# Design review: a nanobody against a cyanobacterial DUF4926 protein

## The starting design and how it sits

The target is a DUF4926 domain-containing protein from Cyanobacteriota, and the binder is a nanobody. All structures and binding changes described here are computed predictions, not experimental observations.

Target sequence, possibly one domain of the protein: MDIGDLVRLRQPFSPEPNSERTYSYGIIAGIVWSEDASPPSSPAEIVLYLYDLDTQQIYVDSAGLQAIYAFRPDELELL

Starting design: EVQLVESGGGLVQPGGSLRLSCAASGFSVGGPILIGWVRRAPGKGEELVAYLFVLFGLTDYADSVKGRFTISADISKNTAYLQMNSLRVEDTAVYYCAKIDVTRGGLDLHWGQGTLVTVSS

In silico complex, binder last:
């Protein structure tokens, strides 16, 4: 699991609460490691761009920003 | 207690520049959070104009300010900045510094009190 990897979301995610548009994939933008381990051995959170596999596009919000979202590792499926 | 104190606003002519500062306390600007700048123009809603995730070196800007504004941070001072160049009348707004916790359900924001930027001839 590395930055730039494609992952599948176990549940489709909607970045816009009033939209039916959902995303089932993400691209890893960052990995937050657990502070409670010494040494850290597992991620605490994975930060993603949302990705549409069919259009090959990263989600961009209405202001033009590539929004990022945090997920727990158990919410993601490695490909 | 999370606190954010904005400064550096003022009156400036179109084409001018300002640098806003955001002194943070209660968290590290280098931590697993975003720092962002949000503006509220008279009679308008809030617009996130820039964010910085210092931990991962990630930045992005709204289309309205891209190429003119630069967000940055100085971890040693626990302070974030917004450099605003080529200012326009439509940039007139109260600018808020925000601590943005990235969550699965969206953004969880803590705001400062804001600093007024007026762009006028």
């Amino acid at each position: 699991m590395d930055i730039g990897d494609l992952v599948r979301l176990r549940q489709p995610f909607s970045p816009e609460p009033n939209s039916e548009r959902t995303y089932s994939y993400g691209i890893i933008a960052g990995i937050v490691w657990s502070e409670d381990a010494s040494p850290p051995s597992s991620p605490a959170e994975i930060v993603l761009y949302l990705y549409d596999l069919d259009t090959q596009q990263i989600y961009v919000d209405s202001a033009g920003l590539q929004a990022i979202y945090a997920f727990r590792p158990d919410e993601l499926e490695l490909l | 207690e999370v606190q954010l104190v904005e400064s550096g606003g003022g009156l400036v002519q179109p084409g001018g520049s300002l640098r806003l500062s955001c002194a943070a306390s209660g968290f590290s600007v280098g931590g697993p959070i975003l720092i962002g700048w949000v503006r509220r123009a008279p009679g308008k809603g809030e617009e996130l104009v820039a964010y910085l995730f210092v931990l991962f070196g990630l930045t992005d800007y709204a289309d309205s300010v891209k190429g003119r504004f630069t967000i940055s941070a100085d971890i040693s001072k626990n302070t974030a900045y917004l450099q605003m160049n080529s200012l326009r009348v439509e940039d007139t707004a109260v600018y808020y510094c925000a601590k943005i916790d990235v969550t699965r359900g969206g953004l969880d924001l803590h705001w400062g009190q804001g600093t007024l930027v007026t762009v006028s001839s």

Residues are numbered sequentially along each chain, not by an antibody scheme.

The nanobody covers a largely hydrophobic set of strands and an adjoining loop. Its Leu48, Tyr51 and Asp60 gather around target Leu65 in that loop, while Tyr51, Asp60 and Asp63 hydrogen-bond to the loop's backbone. Binder Leu34 and Phe53 meet target Ile68, and binder Pro32 and Phe56 meet target Val32. CDR3 follows the target from Ile68 to Phe71 and forms a salt bridge with target Glu75.

Each trial mutates the working design, the best variant so far, and is compared with it.

## CDR2 and CDR1 over the strands and target Ile68

Trial 1 makes Phe56Tyr in CDR2, where the phenylalanine lies against target Gly30, Ile31 and Val32. Predicted affinity is lower, and Phe56 stays. The variant has no reliable modelled pose, so it is only an inference that the added hydroxyl fits poorly against this strand.

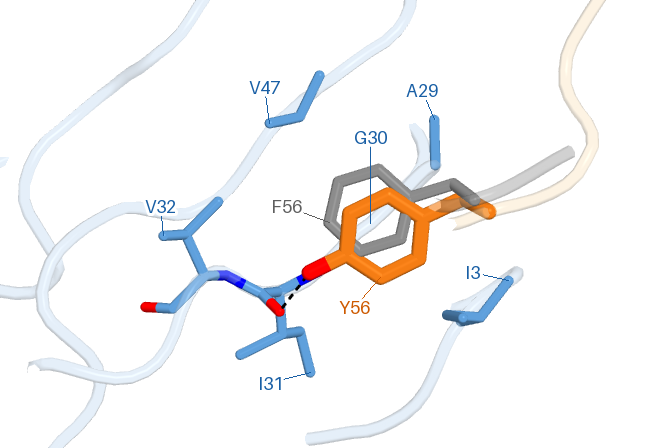
Phe56Tyr beside target Gly30, Ile31 and Val32, with the old side chain in gray, the new one in orange and target residues in blue. These views use one predicted model apiece and draw its polar contacts as dashes; the discussion ignores those that don't recur across predictions.

Trial 2 tests Gly57Asp at a CDR2 position with no lasting target contact. Predicted affinity is essentially unchanged, and the working design keeps glycine. The aspartate does not engage the target either, suggesting that its charge finds no partner there.

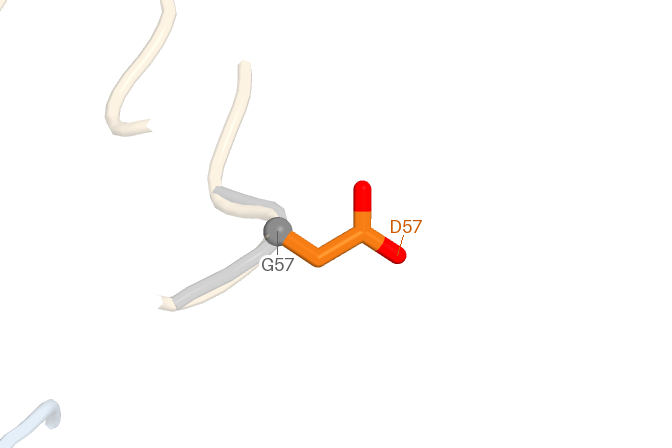
Gly57Asp, with no target residue near enough to draw.

In trial 3, Phe53Asn replaces a CDR2 ring that rests on target Val47 and Ile68. The result is a much lower predicted affinity, and the mutation is dropped. No dependable pose emerges. A small polar amide is probably a poor substitute for a ring among these aliphatic side chains.

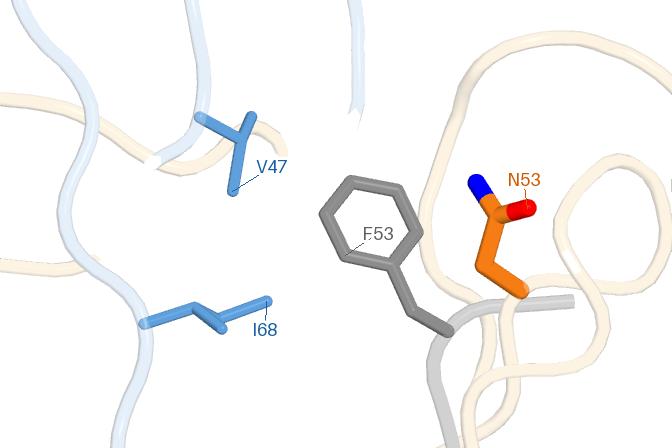
Phe53Asn with target Val47 and Ile68.

Trial 4, Leu34Val, shortens a CDR1 side chain that sits against target Ile68. Predicted affinity is higher, and this variant becomes the working design. Val34 only grazes target Ile68, but binder Tyr51 now packs against that residue. The smaller side chain may leave room for the tyrosine to settle closer.

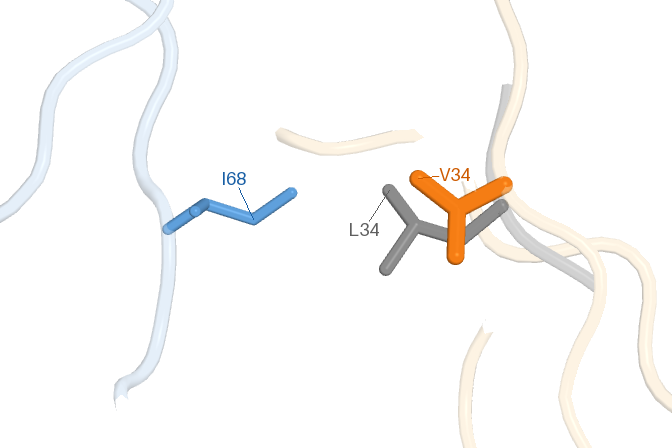
Leu34Val with target Ile68.

## CDR2 aromatics at the target's Leu65 loop and Gly30 strand

Trial 5 introduces Tyr51Glu. The tyrosine contacts target Leu65 and Ile68 and hydrogen-bonds to the backbone of target Gln66. Predicted affinity is far lower, so Tyr51 remains. The variant cannot be placed with confidence; it plausibly suffers from losing the ring and bringing a charge to a nonpolar patch.

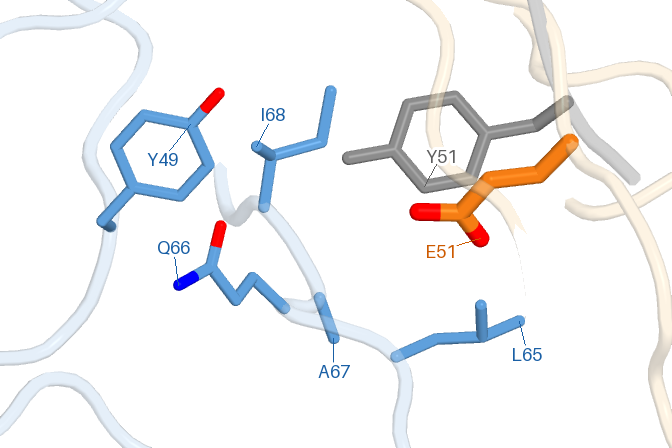
Tyr51Glu with target Leu65, Gln66 and Ile68.

Trial 6 repeats Phe56Tyr, now alongside binder Val34, with the phenylalanine still covering target Gly30, Ile31 and Val32. Predicted affinity comes out much lower, and the mutation is set aside. The tyrosine keeps target Gly30 and Ile31, reaches Ile3 and hydrogen-bonds to the Ile31 backbone, but loses Val32. The new bond apparently does not repay the altered packing or the cost of taking a hydroxyl out of water.

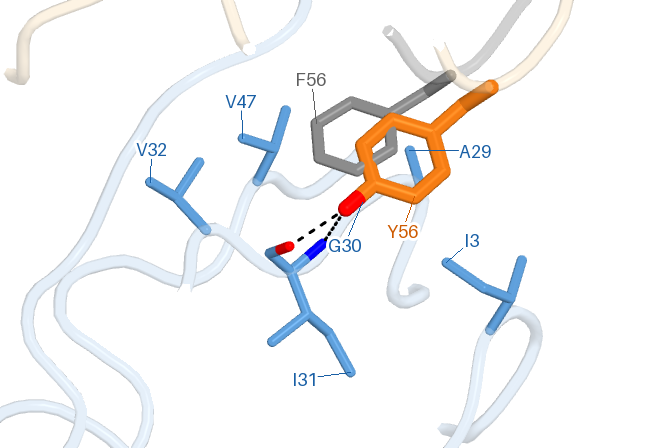
Phe56Tyr with target Ile3, Gly30, Ile31 and Val32.

With Tyr51Arg, trial 7 puts a positive side chain in place of the ring that spans target Leu65 and Ile68 and bonds to the Gln66 backbone. The variant has far lower predicted affinity and is not kept. Its pose is uncertain. Since both charges fare badly, the loss of tyrosine's ring and hydroxyl is a likelier cause than the sign of the charge.

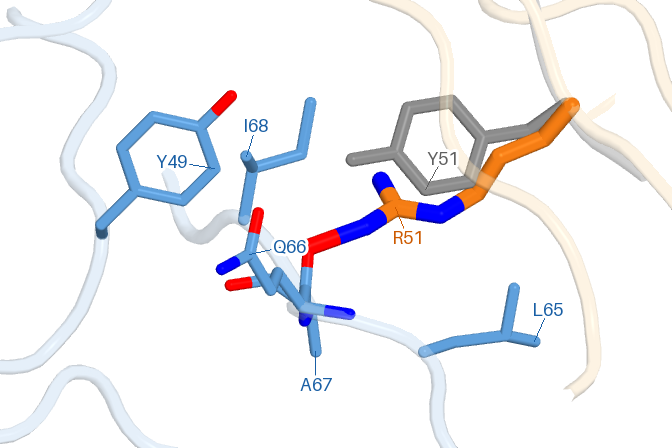
Tyr51Arg with target Leu65, Gln66 and Ile68.

## CDR3 and the target's Ala70 strand

Trial 8 makes Arg104Val. The arginine leans on target Phe71, forms a salt bridge with target Glu75 and shares a backbone hydrogen bond with target Ala70. Predicted affinity is much lower, and Arg104 stays. No convincing complex is modelled. Valine lacks both the charge and the reach to pair with the glutamate, which probably accounts for the drop.

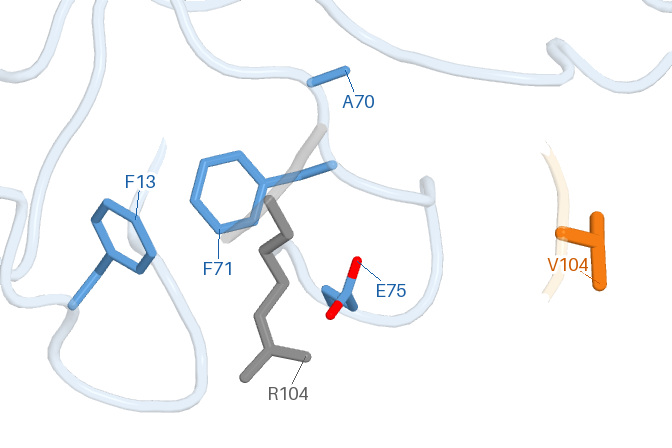
Arg104Val, laid onto the working design's pose, with target Phe13, Ala70, Phe71 and Glu75.

Trial 9, Arg104Asn, exchanges the same arginine, with its contacts to target Ala70, Phe71 and Glu75, for a neutral polar residue. Predicted affinity is again far lower, leaving the working design as it is. The binding geometry is unresolved, but the two substitutions suggest that length and positive charge matter here, and that polarity alone is insufficient.

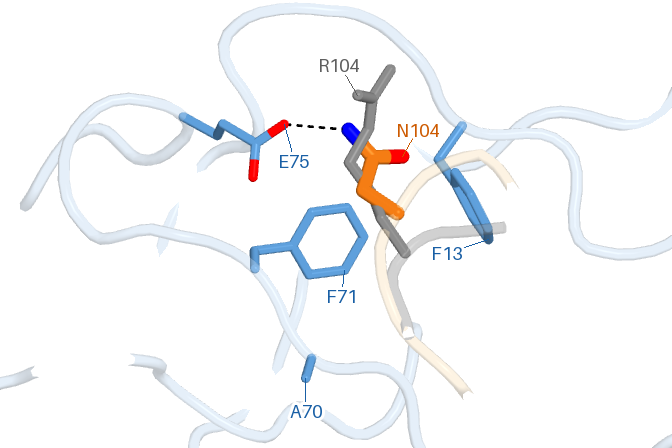
Arg104Asn with target Phe13, Ala70, Phe71 and Glu75.

In trial 10, Ile100Gly removes a CDR3 side chain that has no persistent contact with the target. Predicted affinity is higher, and Gly100 is carried forward with Val34. The glycine makes no steady contact itself, but binder Thr103 gains a backbone hydrogen bond with target Ala70, and binder Leu107 comes to rest on target Ile68. Meanwhile, binder Pro32 loses its packing against target Val32, as does binder Phe53 against target Val47 and Ile68. Less bulk or a freer backbone may let CDR3 lie better along the strand, outweighing those losses.

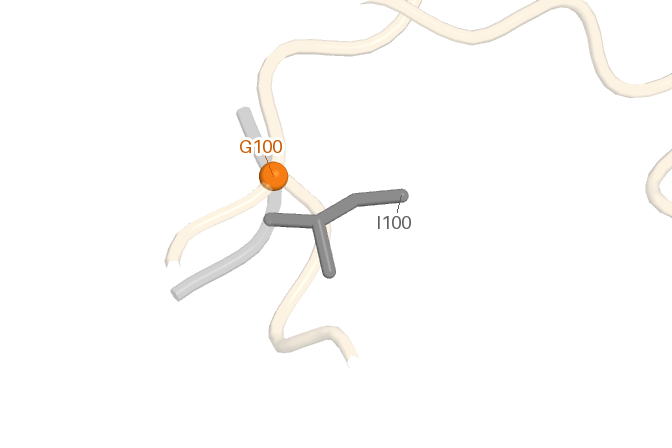
Ile100Gly, with no target residue close enough to show.

## The CDR2 loop around target Ala29 to Val32

Trial 11 tests Leu58Tyr, where the leucine touches target Ala29. This gives a much lower predicted affinity, and leucine is retained. The tyrosine still meets Ala29, and binder Phe53 regains target Ile68, so the contacts do not explain the loss. The ring may simply be too bulky for the site.

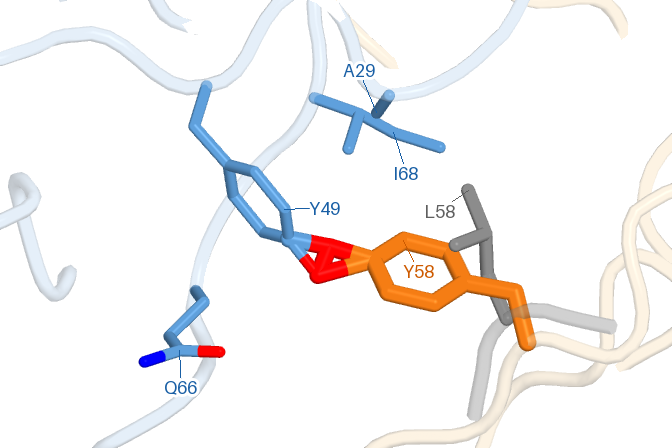
Leu58Tyr with target Ala29, Tyr49, Gln66 and Ile68.

Trial 12, Phe56His, substitutes a smaller, more polar ring for the one on target Gly30, Ile31 and Val32. Predicted affinity is about the same, and the working design keeps Phe56. Histidine holds target Gly30 and Ile31 and bonds to the Ile31 backbone while giving up Val32; binder Val102 also picks up target Val47. Tyrosine bonds to that backbone too, so histidine's compactness may be what makes the trade an even one.

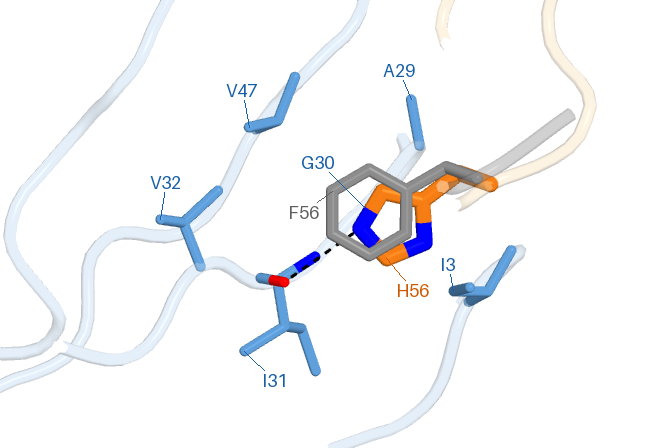
Phe56His with target Gly30, Ile31, Val32 and Val47.

Trial 13 makes Leu55Lys, at a CDR2 leucine that has no stable target contact. Predicted affinity is higher, and Lys55 joins the working design. The lysine has no steady partner either, so direct contacts offer no explanation. It may suit a solvent-facing position better, or be drawn at long range to the target's net negative charge.

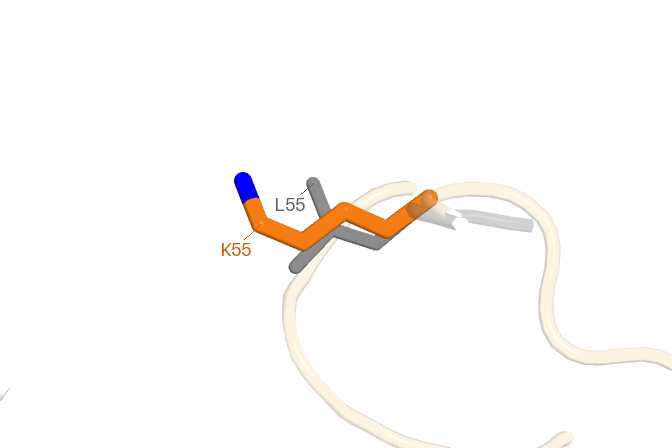
Leu55Lys, with no target residue within drawing range.

In trial 14, Phe56Asn swaps the ring over target Gly30, Ile31 and Val32 for a short amide. Predicted affinity is far lower, and the mutation is discarded. No trustworthy pose results. Taken with tyrosine and histidine, this suggests that the strand favors a flat ring no longer than phenylalanine, able to lie close where target Gly30 has no side chain.

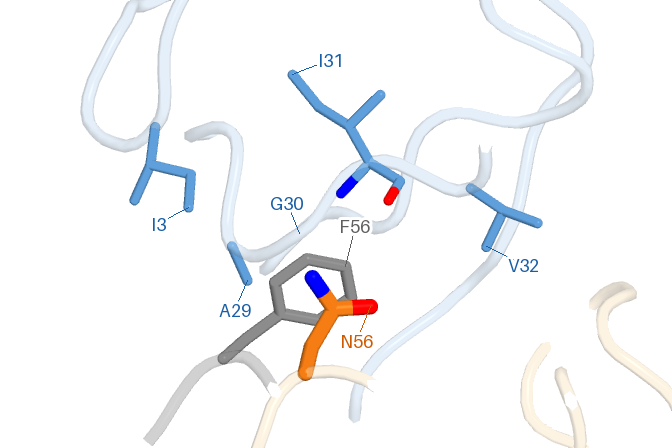
Phe56Asn with target Gly30, Ile31 and Val32.

Trial 15 returns to Phe53Asn, now that the phenylalanine only brushes target Val47 and Ile68. Once more predicted affinity is much lower, so Phe53 stays. The variant's placement is unreliable, and such light contacts do not account for so large an effect. The ring may also brace the binder's own loops.

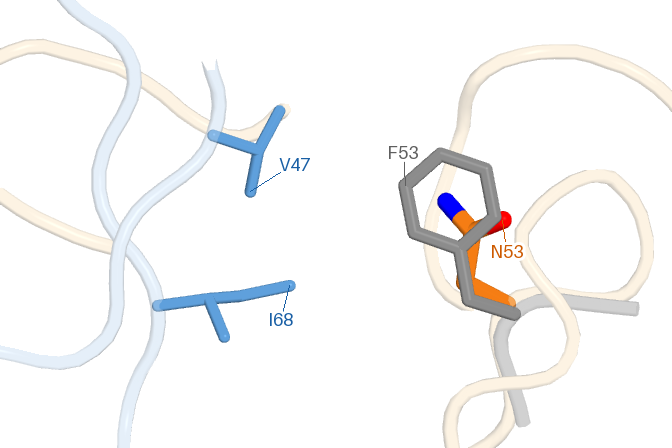
Phe53Asn beside target Val47 and Ile68.

Trial 16 introduces Leu58Ile, moving the branch point of the side chain that meets target Ala29. There is no appreciable change in predicted affinity, and Leu58 remains. Isoleucine preserves the contact, and binder Phe53 packs against target Ile68 again. Set beside the tyrosine result, this points to a site suited to medium-sized aliphatic residues.

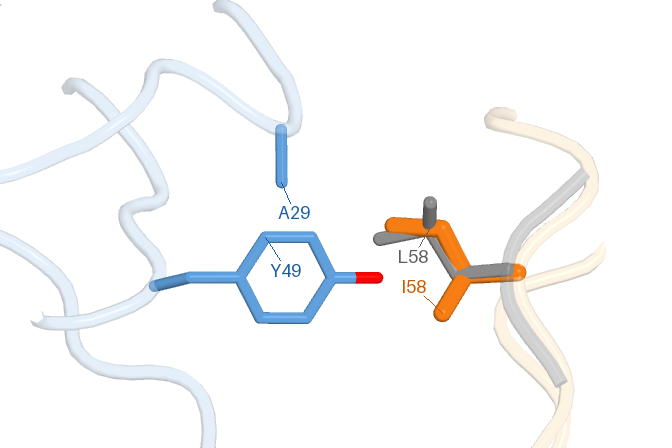
Leu58Ile with target Ala29 and Tyr49.

## CDR3 against target Ile68 to Ala70

Trial 17, Val102Ile, enlarges a CDR3 side chain nestled against target Ile68, Tyr69 and Ala70. Predicted affinity is lower, and valine is kept. Isoleucine touches the same residues. Elsewhere, binder Phe53 gains target Val47 and Ile68, and binder Phe56 gains target Ile3, but binder Tyr51 loses target Ile68. The extra carbon may shift the interface at the tyrosine's expense, a cost that the added contacts seem not to cover.

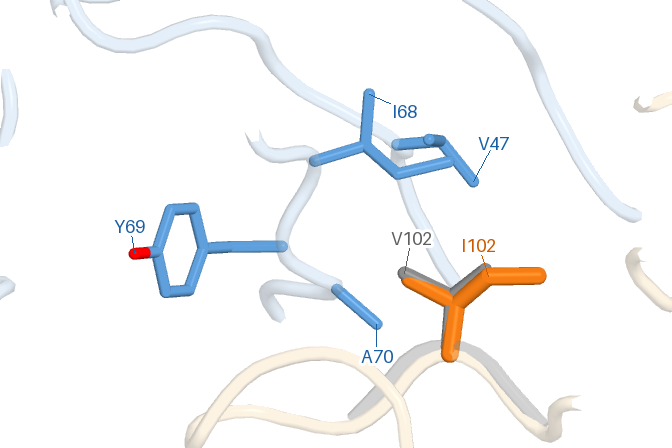
Val102Ile with target Val47, Ile68, Tyr69 and Ala70.

## The interface as a whole

The best design in this series carries Leu34Val, Leu55Lys and Ile100Gly. Its predicted affinity is far higher than the starting design's, and its interface is modelled with confidence.

Final design: EVQLVESGGGLVQPGGSLRLSCAASGFSVGGPIVIGWVRRAPGKGEELVAYLFVKFGLTDYADSVKGRFTISADISKNTAYLQMNSLRVEDTAVYYCAKGDVTRGGLDLHWGQGTLVTVSS

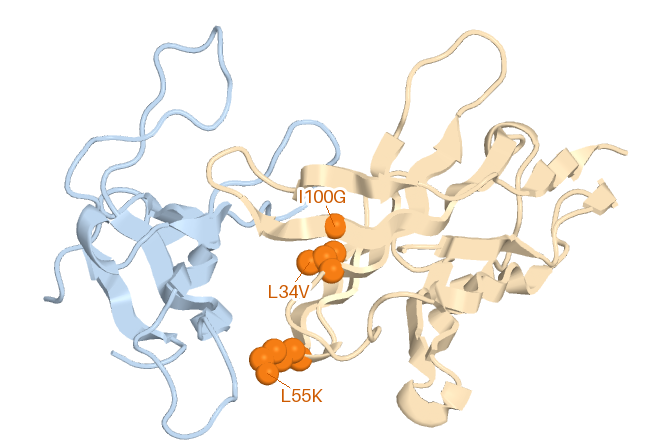
The whole final complex, with the target in pale blue, the binder in pale orange and the side chains that differ from the start as orange spheres.

The predictions favor aromatic rings in CDR2. Binder Tyr51 covers target Leu65 and Ile68 and bonds to the Gln66 backbone. Position 56 suits phenylalanine against target Gly30 to Val32, with histidine a comparable alternative, and Phe53 is worth keeping even when its contacts look slight. Position 58 accepts leucine or isoleucine against target Ala29. Binder Leu48, Asp60 and Asp63 also engage the target loop, and Pro32 meets target Val32 in the final model, but these positions are untested.

In CDR3, the predictions favor a compact valine at 102 and a long, positive arginine at 104, which lies against target Phe13 and Phe71 and pairs with Glu75. Alongside them, binder Thr103 bonds backbone to backbone with target Ala70, and binder Leu107 touches target Ile68. Where the binder has little or no direct contact, the preference is for smaller residues at 34 and 100 and lysine at 55.

The changes to avoid, going by predicted affinity, are a charged residue at 51, a short amide at 53 or 56, tyrosine at 56 or 58, extra bulk at 102 and a short neutral side chain at 104.